# Side-chain edits in a minibinder against an Activator of Hsp90 ATPase homologue domain

The target is an Activator of Hsp90 ATPase homologue 1/2-like C-terminal domain-containing protein from unclassified Elusimicrobiota.

Target sequence: MSMMHSPDIDIQVVIDRPVDKVFEAWIKPELLEQWLARKARVEPAPGGAYEMFWDIENPAINSTQGCRIADIVPNAELSFNWRGPEPYSSVMGCATRVFVRLEPRGASTLLRFVHTGWGAGQQWEEARLWMAETWRKAIENLKSFLESSEKMLDNLSMN

Starting binder: KNYTPEELAQRAKNRKQLAEKEADLAELRRQYEASGGGGNAAHLEILIMMTELVVAYLKRELAQ

Predicted structure:
């Protein structure tokens, strides 16, 4: 019998950068602050902080403060707890989990993104739908961010 | 509707936050347009989406 509650958010994209550059964009605060958040705090180890801040002065309203890394395998895997801003922060707490998996594709990377742990009911469904659209935009922006820097350097190196 | 003193205090806080977030949103939109929406400003798009949600939330809370 298949699962009957809210489906996972499941996104796959090919990014024309190598796995190490894509992985760094998920763990280095200075990079996260270019494509995802206003401020980031990351301690890149199991149980380490994975905290994104969109409202620095009122993190209870709009941050992932308190979220932590579950698993980390350099250049391959990262998983962490997640939540959205209010009103979804109150519904979600830190109950959901994101899995990021990276697979080399020559000089490119296949990014596999799953956000799971969605509860049942209208408030959870509203949170999931909003989060799915937001993650889709964020991952599109990650791809553009990473590829734009490489295209500029490639152009400068051509003779 | 009759509000408790605690509810009145929370409503005053929510009104102040709403005004601040609406101003933030207007500034974020100006910054995003000025940047052309490029990769180095990609977090601004996410921040706009987040701020729009919080504004809608605060408006709903104050309408009750």
């Amino acid at each position: 019998m298949s699962m009957m509650h809210s489906p996972d958010i499941d996104i796959q994209v090919v990014i024309d950068r190598p796995v190490d550059k894509v992985f760094e964009a998920w763990i280095k605060p200075e990079l996260l602050e270019q494509w995802l958040a206003r401020k980031a705090r990351v301690e890149p180890a199991p149980g380490g902080a994975y905290e994104m801040f969109w409202d620095i002065e009122n993190p209870a309203i709009n941050s992932t403060q308190g979220c932590r890394i579950a698993d980390i395998v350099p250049n391959a895997e990262l998983s962490f707890n997640w939540r959205g801003p209010e009103p979804y922060s109150s519904v979600m707490g830190c109950a959901t989990r994101v899995f990021v998996r990276l697979e080399p594709r020559g000089a490119s990377t296949l990014l596999r993104f799953v956000h799971t742990g969605w509860g049942a009911g209208q408030q959870w469904e509203e949170a999931r739908l909003w989060m799915a659209e937001t993650w889709r935009k964020a991952i599109e922006n990650l791809k553009s961010f990473l590829e734009s820097s490489e295209k500029m350097l490639d152009n400068l190196s051509m003779n | 509707k009759n509000y408790t003193p605690e509810e009145l205090a929370q409503r005053a806080k929510n009104r102040k936050q709403l005004a601040e977030k609406e101003a933030d949103l207007a500034e974020l939109r100006r910054q995003y347009e000025a940047s052309g929406g490029g990769g180095n400003a990609a977090h601004l798009e996410i921040l706009i989406m987040m701020t729009e949600l919080v504004v809608a939330y605060l408006k709903r809370e104050l309408a009750q």

All structures here are computed, so every effect on binding is a prediction rather than a measurement.

## Helix 1 and the loop

The mutant carrying Q17E and N40D is predicted to diminish binding. Q17, on the binder's first helix, only grazes target N58 and I61, while E17 puts a negative charge near target D55. In the binder's loop, N40 has no stable contact and D40 just brushes target Q34. Charge repulsion is a plausible cause, though the edits are not separated. The starting binder remains the parent sequence.

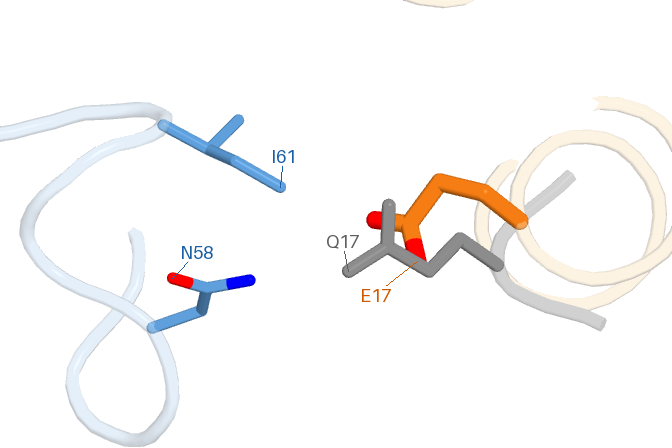
Q17E beside target N58 and I61, with the old side chain in gray, the new one in orange and target residues in blue. Here and below, any dashes link polar atoms that lie close in one sampled model; a bond that most other predictions lack is treated as absent in the text.

## Helix 2 and the patch around target I61 and P87

V54K is predicted to diminish binding sharply. Binder V54, on the second helix, rests against target I61, and with lysine there the model cannot place the binder reliably. A long, charged side chain probably fits poorly where a compact hydrophobic one sat.

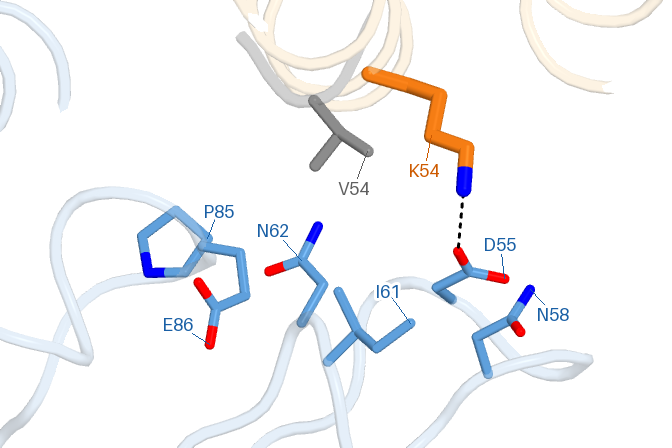
V54K with target D55, N58, I61, N62, P85 and E86.

Pairing K21V with L53R is also predicted to diminish binding severely. In the parent sequence, K21 on helix 1 forms a salt bridge with target D55, and L53 on helix 2 nestles among target P85, P87, Y88 and W130. This mutant has no trustworthy docked position either. Giving up the salt bridge could matter, as could pushing a charge into a cluster of rings.

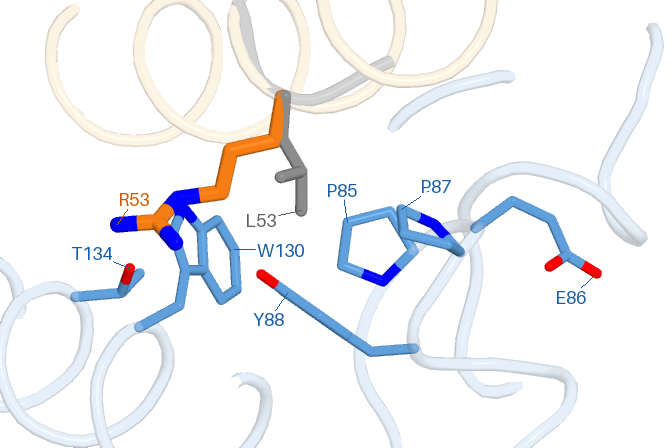
L53R, with the mutant laid onto the earlier design's pose, near target P85, P87, Y88 and W130.

With Y57W, the edit is predicted to boost binding. Y57 on helix 2 lies against target E86 and P87. Tryptophan keeps both and reaches target I61, which binder Q17 now packs against too. The broader ring seems to cover more of this surface, and the mutant becomes the parent sequence.

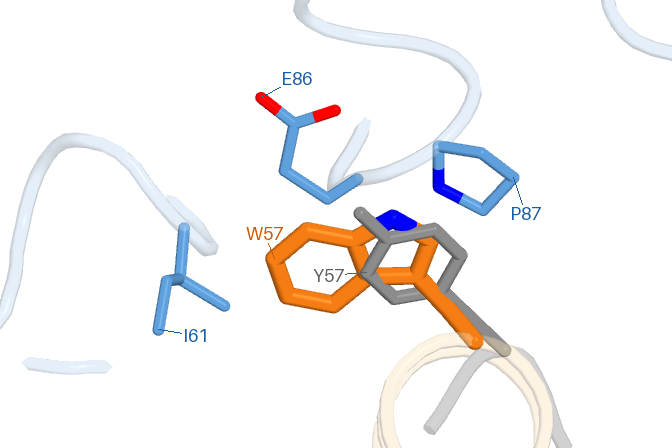
Y57W with target I61, E86 and P87.

L53F is predicted to diminish binding by a wide margin. Phenylalanine touches the same target residues as leucine, but binder W57 loses target I61 and binder Q17 loses a hydrogen bond to target N58. The rigid ring may be too bulky for the site, shifting the binder off neighbouring contacts. Leucine stays.

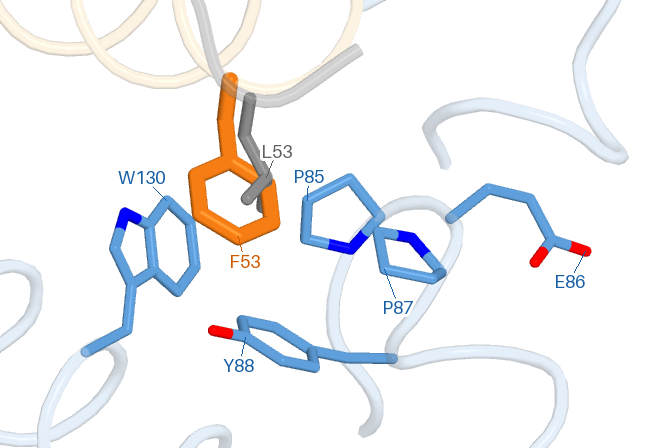
L53F among target P85, P87, Y88 and W130.

## The middle of the interface, around target W54 and W130

Together, Q17H and M50Y are predicted to boost binding. H17 keeps the glutamine's current hydrogen bonds to target D55 and N58 and its contact with I61, and adds packing against N58. On helix 2, M50 touches target W54 and W130. Y50 retains these, extends to P85 and T134, and makes a hydrogen bond with N62 that involves the backbone. Binder H43 also gains hydrogen bonds to the backbone of target E33 and A37.

Tyrosine's ring and hydroxyl suit a site that mixes aromatic and polar groups, but the gain cannot be assigned to either edit alone. Both enter the parent sequence.

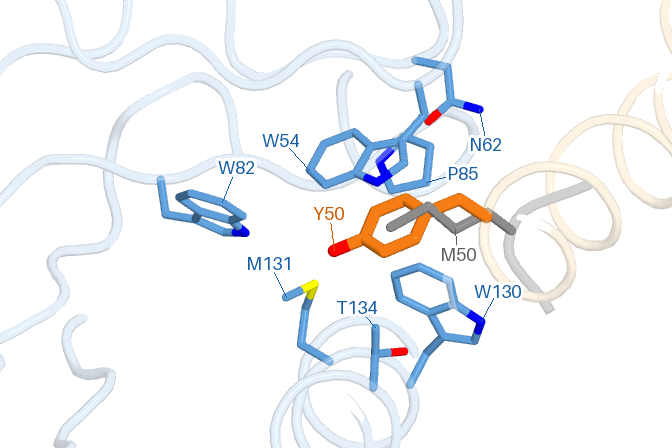
M50Y with target W54, N62, P85, W130 and T134.

L47F is predicted to leave binding about the same. L47 on helix 2 sits against target A37 and R38, and phenylalanine adds target W54. However, binder H17 loses its hydrogen bond to target D55, and binder H43 loses those to the E33 and A37 backbone. Gains and losses may cancel, and the edit is not kept.

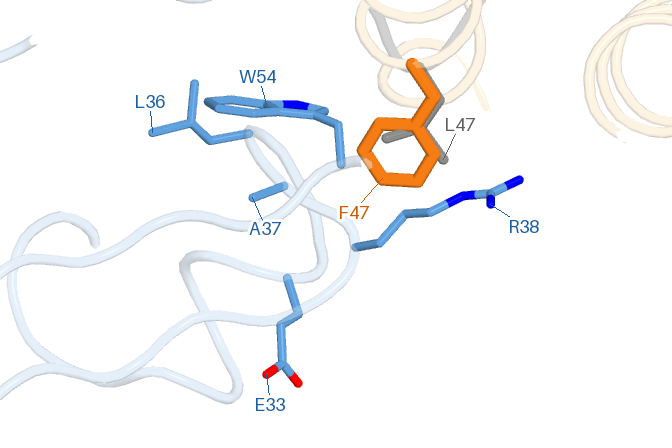
L47F beside target A37, R38 and W54.

Combining E45F with L53V makes little predicted difference to binding. E45 on helix 2 trades its salt bridge with target K137 for phenylalanine packing against that same lysine. V53 no longer reaches target P87 but holds P85, Y88 and W130. A smaller residue thus appears acceptable at binder position 53. The parent sequence is unchanged.

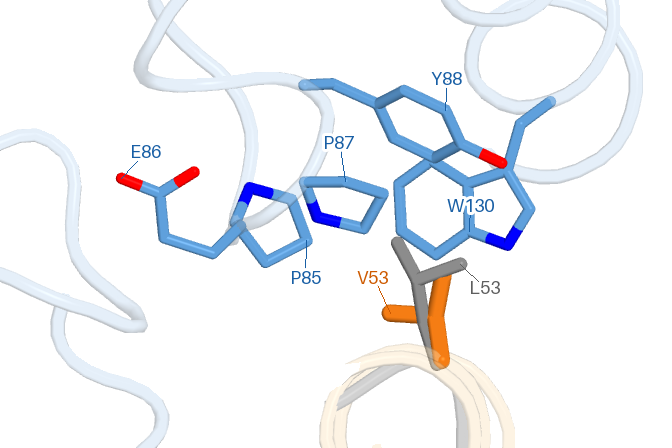
L53V with target P85, P87, Y88 and W130.

For L28Y with Y50R, predicted binding again holds roughly level. L28 on helix 1 skims target R38, and tyrosine adds only a glancing contact with target W54. R50 gives up target T134 but still lies along W54, P85 and W130, adds G84, and hydrogen-bonds to N62 and the R83 backbone. Arginine's length and flat, hydrogen-bonding tip may let it stand in for tyrosine. Neither edit is carried forward.

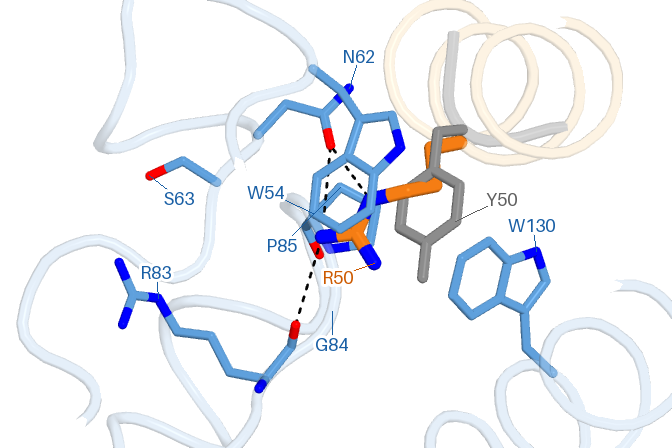
Y50R with target W54, N62, R83, G84, P85 and W130.

The G39K and L53V mutant is predicted to bind about as well as the parent sequence. Binder loop position 39 makes no lasting target contact as either glycine or lysine. V53 once more lets go of target P87 while keeping the rest of the cluster, which supports the idea that leucine's full length is unnecessary. This pair is set aside too.

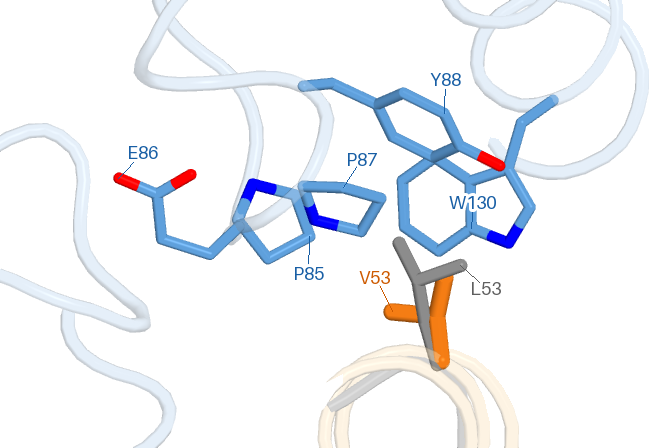
L53V, from the mutant that also carries G39K, near target P85, Y88 and W130.

## Along helix 2, from target K137 to the proline patch

E45I plus V54L is predicted to diminish binding greatly. I45 replaces the salt bridge to target K137 with packing. Binder V54 touches target I61 and N62 in the parent sequence, whereas leucine touches only I61. Farther away, binder H43 loses its bonds to the target E33 and A37 backbone, and binder L47 slips off A37. Since the E45F mutant tolerates losing the salt bridge, I suspect the larger residue at position 54, although this pair cannot prove it.

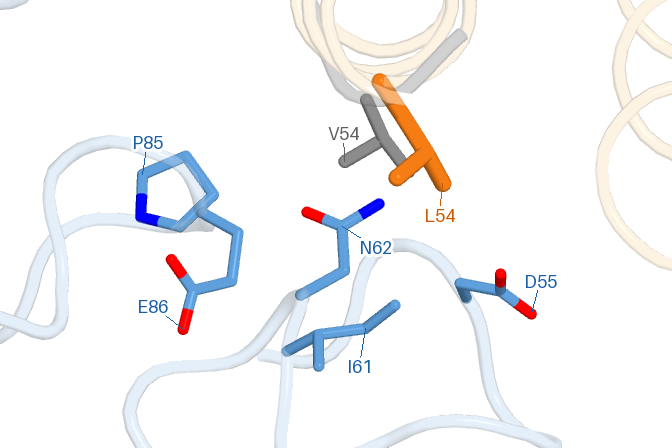
V54L with target I61, N62, P85 and E86.

A large drop is also the outcome for E45Q with L53F, a pair predicted to diminish binding. Q45 is neutral and only brushes target K137. F53 keeps leucine's partners, but binder W57 again comes away from target I61, and binder H17 loses its hydrogen bond to target D55. This resembles L53F alone, so the ring could well account for the decline.

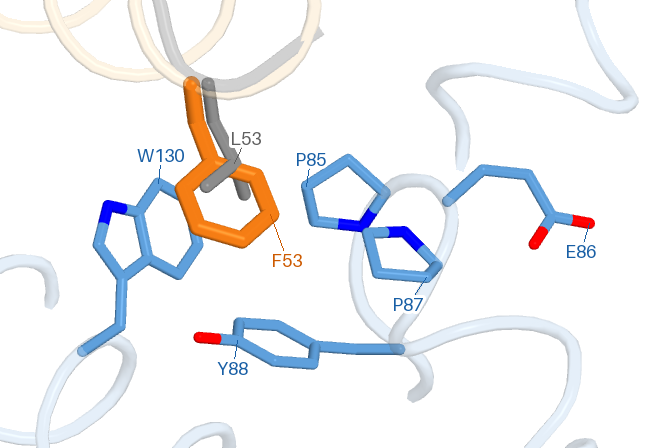
L53F, from the mutant that also carries E45Q, among target P85, P87, Y88 and W130.

Y50H and L53M together are predicted to diminish binding. H50 still contacts target W54 and W130 and hydrogen-bonds to N62, but no longer reaches P85 or T134. M53 keeps all of leucine's partners. The shorter histidine may leave the site underfilled, though a cost from methionine is not excluded. The parent sequence stays as it is.

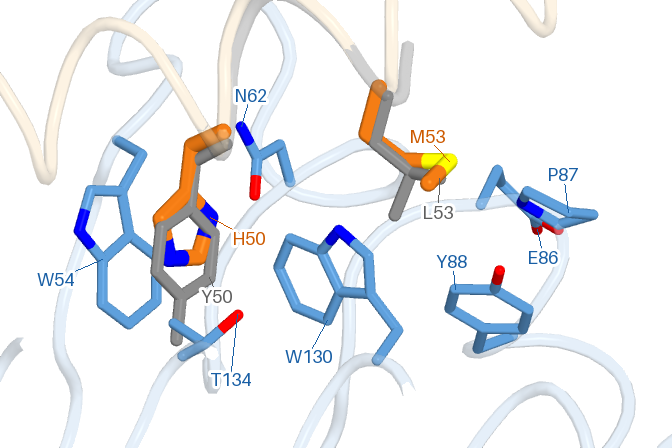
Y50H and L53M with target W54, N62, P87, Y88, W130 and T134.

The K21N and L53P mutant is predicted to boost binding. N21 gives up the salt bridge to target D55 and hardly reaches that residue, and binder H17 loses its hydrogen bond there as well. P53 drops target P87 but keeps P85, Y88 and W130, while binder Y50 gains a hydrogen bond to target W82.

Proline usually strains a helix, but its compact ring can pack well against aromatics and may let the helix settle differently here. The contacts do not fully explain the gain, and neither edit is tested alone. Both join the parent sequence.

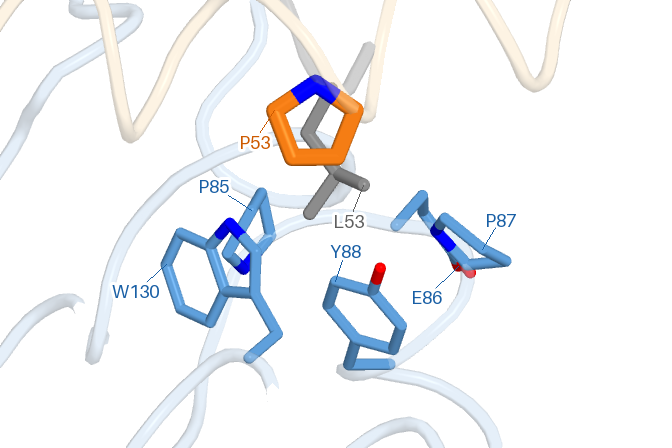
L53P with target P85, P87, Y88 and W130.

A42E with E45A is predicted to have little effect on binding. A42, near the start of helix 2, packs against target N141 and makes a backbone hydrogen bond with it. E42 keeps the packing but hydrogen-bonds to target S144 instead. A45 loses contact with target K137 altogether, so that salt bridge looks dispensable, unless E42 compensates. The pair is not adopted.

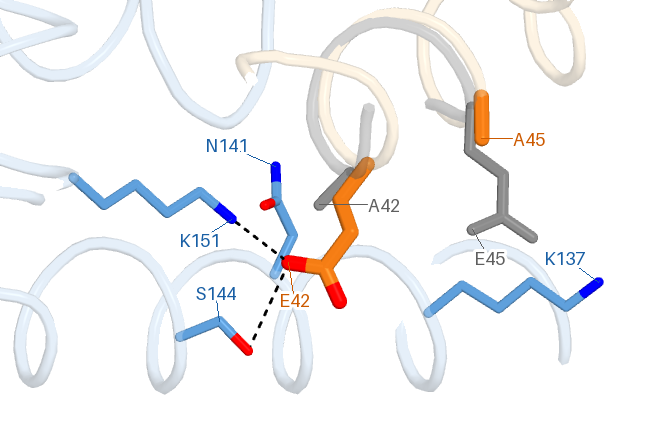
A42E and E45A near target K137, N141 and S144.

Putting E45R alongside Y50H is predicted to diminish binding. R45 has no steady target contact, and it places a positive charge where glutamate paired with target K137. H50 stays against target W54 and W130, hydrogen-bonding to W54 and keeping the link to N62, but loses P85, T134 and the bond to W82. Both Y50H mutants decline, which casts suspicion on histidine's short reach without isolating it.

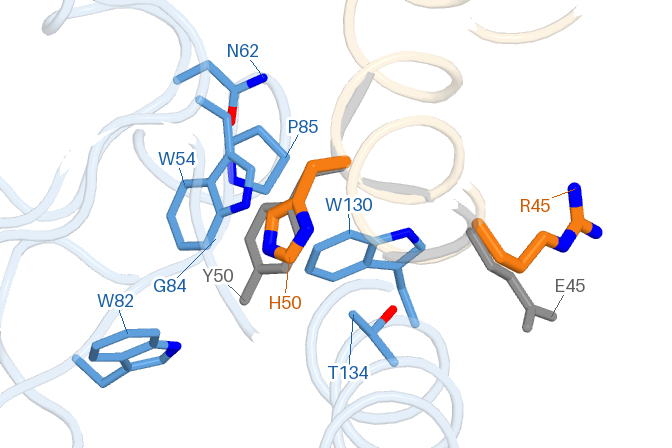
Y50H, from the mutant that also carries E45R, with target W54, N62, W82, P85, W130 and T134.

## What this target wants from a binder

The best design overall carries Q17H, K21N, M50Y, L53P and Y57W. It is predicted to bind far better than the starting binder, and its interface is modelled with confidence.

Final binder: KNYTPEELAQRAKNRKHLAENEADLAELRRQYEASGGGGNAAHLEILIMYTEPVVAWLKRELAQ

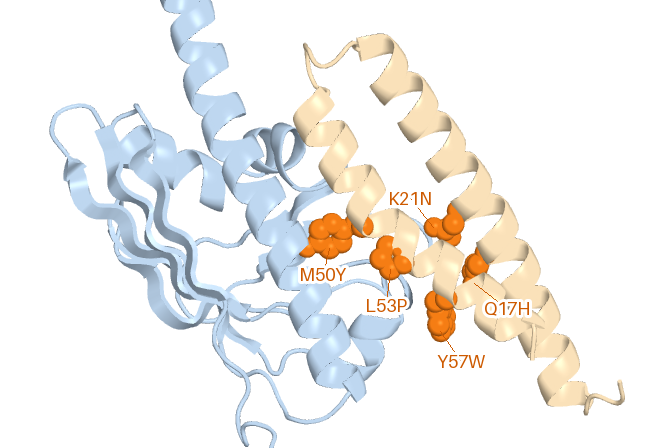
The whole final complex, with the target in pale blue, the binder in pale orange and the side chains that differ from the start as orange spheres.

The predictions favor an interface carried by helix 2, with side-chain size matched to each site. Binder position 50 suits a long residue that can both pack and hydrogen-bond among target W54, P85 and W130: tyrosine is in the best design, and arginine appears tolerated. Position 53 suits a compact nonpolar residue against target P85, Y88 and W130, with proline in the best design and leucine or valine workable. Position 54 does best as valine, and position 57 favors tryptophan over target E86 and P87.

Earlier in that helix, binder H43 hydrogen-bonds to the target backbone at E33, Q34 and A37, while I46, L47 and M49 supply hydrophobic packing. Of these, only L47 is varied, so their importance is inferred from the model. On helix 1, H17 packs against target N58 and I61. The salt bridges from binder positions 21 and 45 appear optional.

The predictions argue most directly against phenylalanine at binder position 53 and lysine at 54. On the weaker evidence of paired edits, they also disfavor arginine at 53, leucine at 54, histidine at 50, and like charges facing each other, as with glutamate at 17 near target D55 or arginine at 45 near target K137.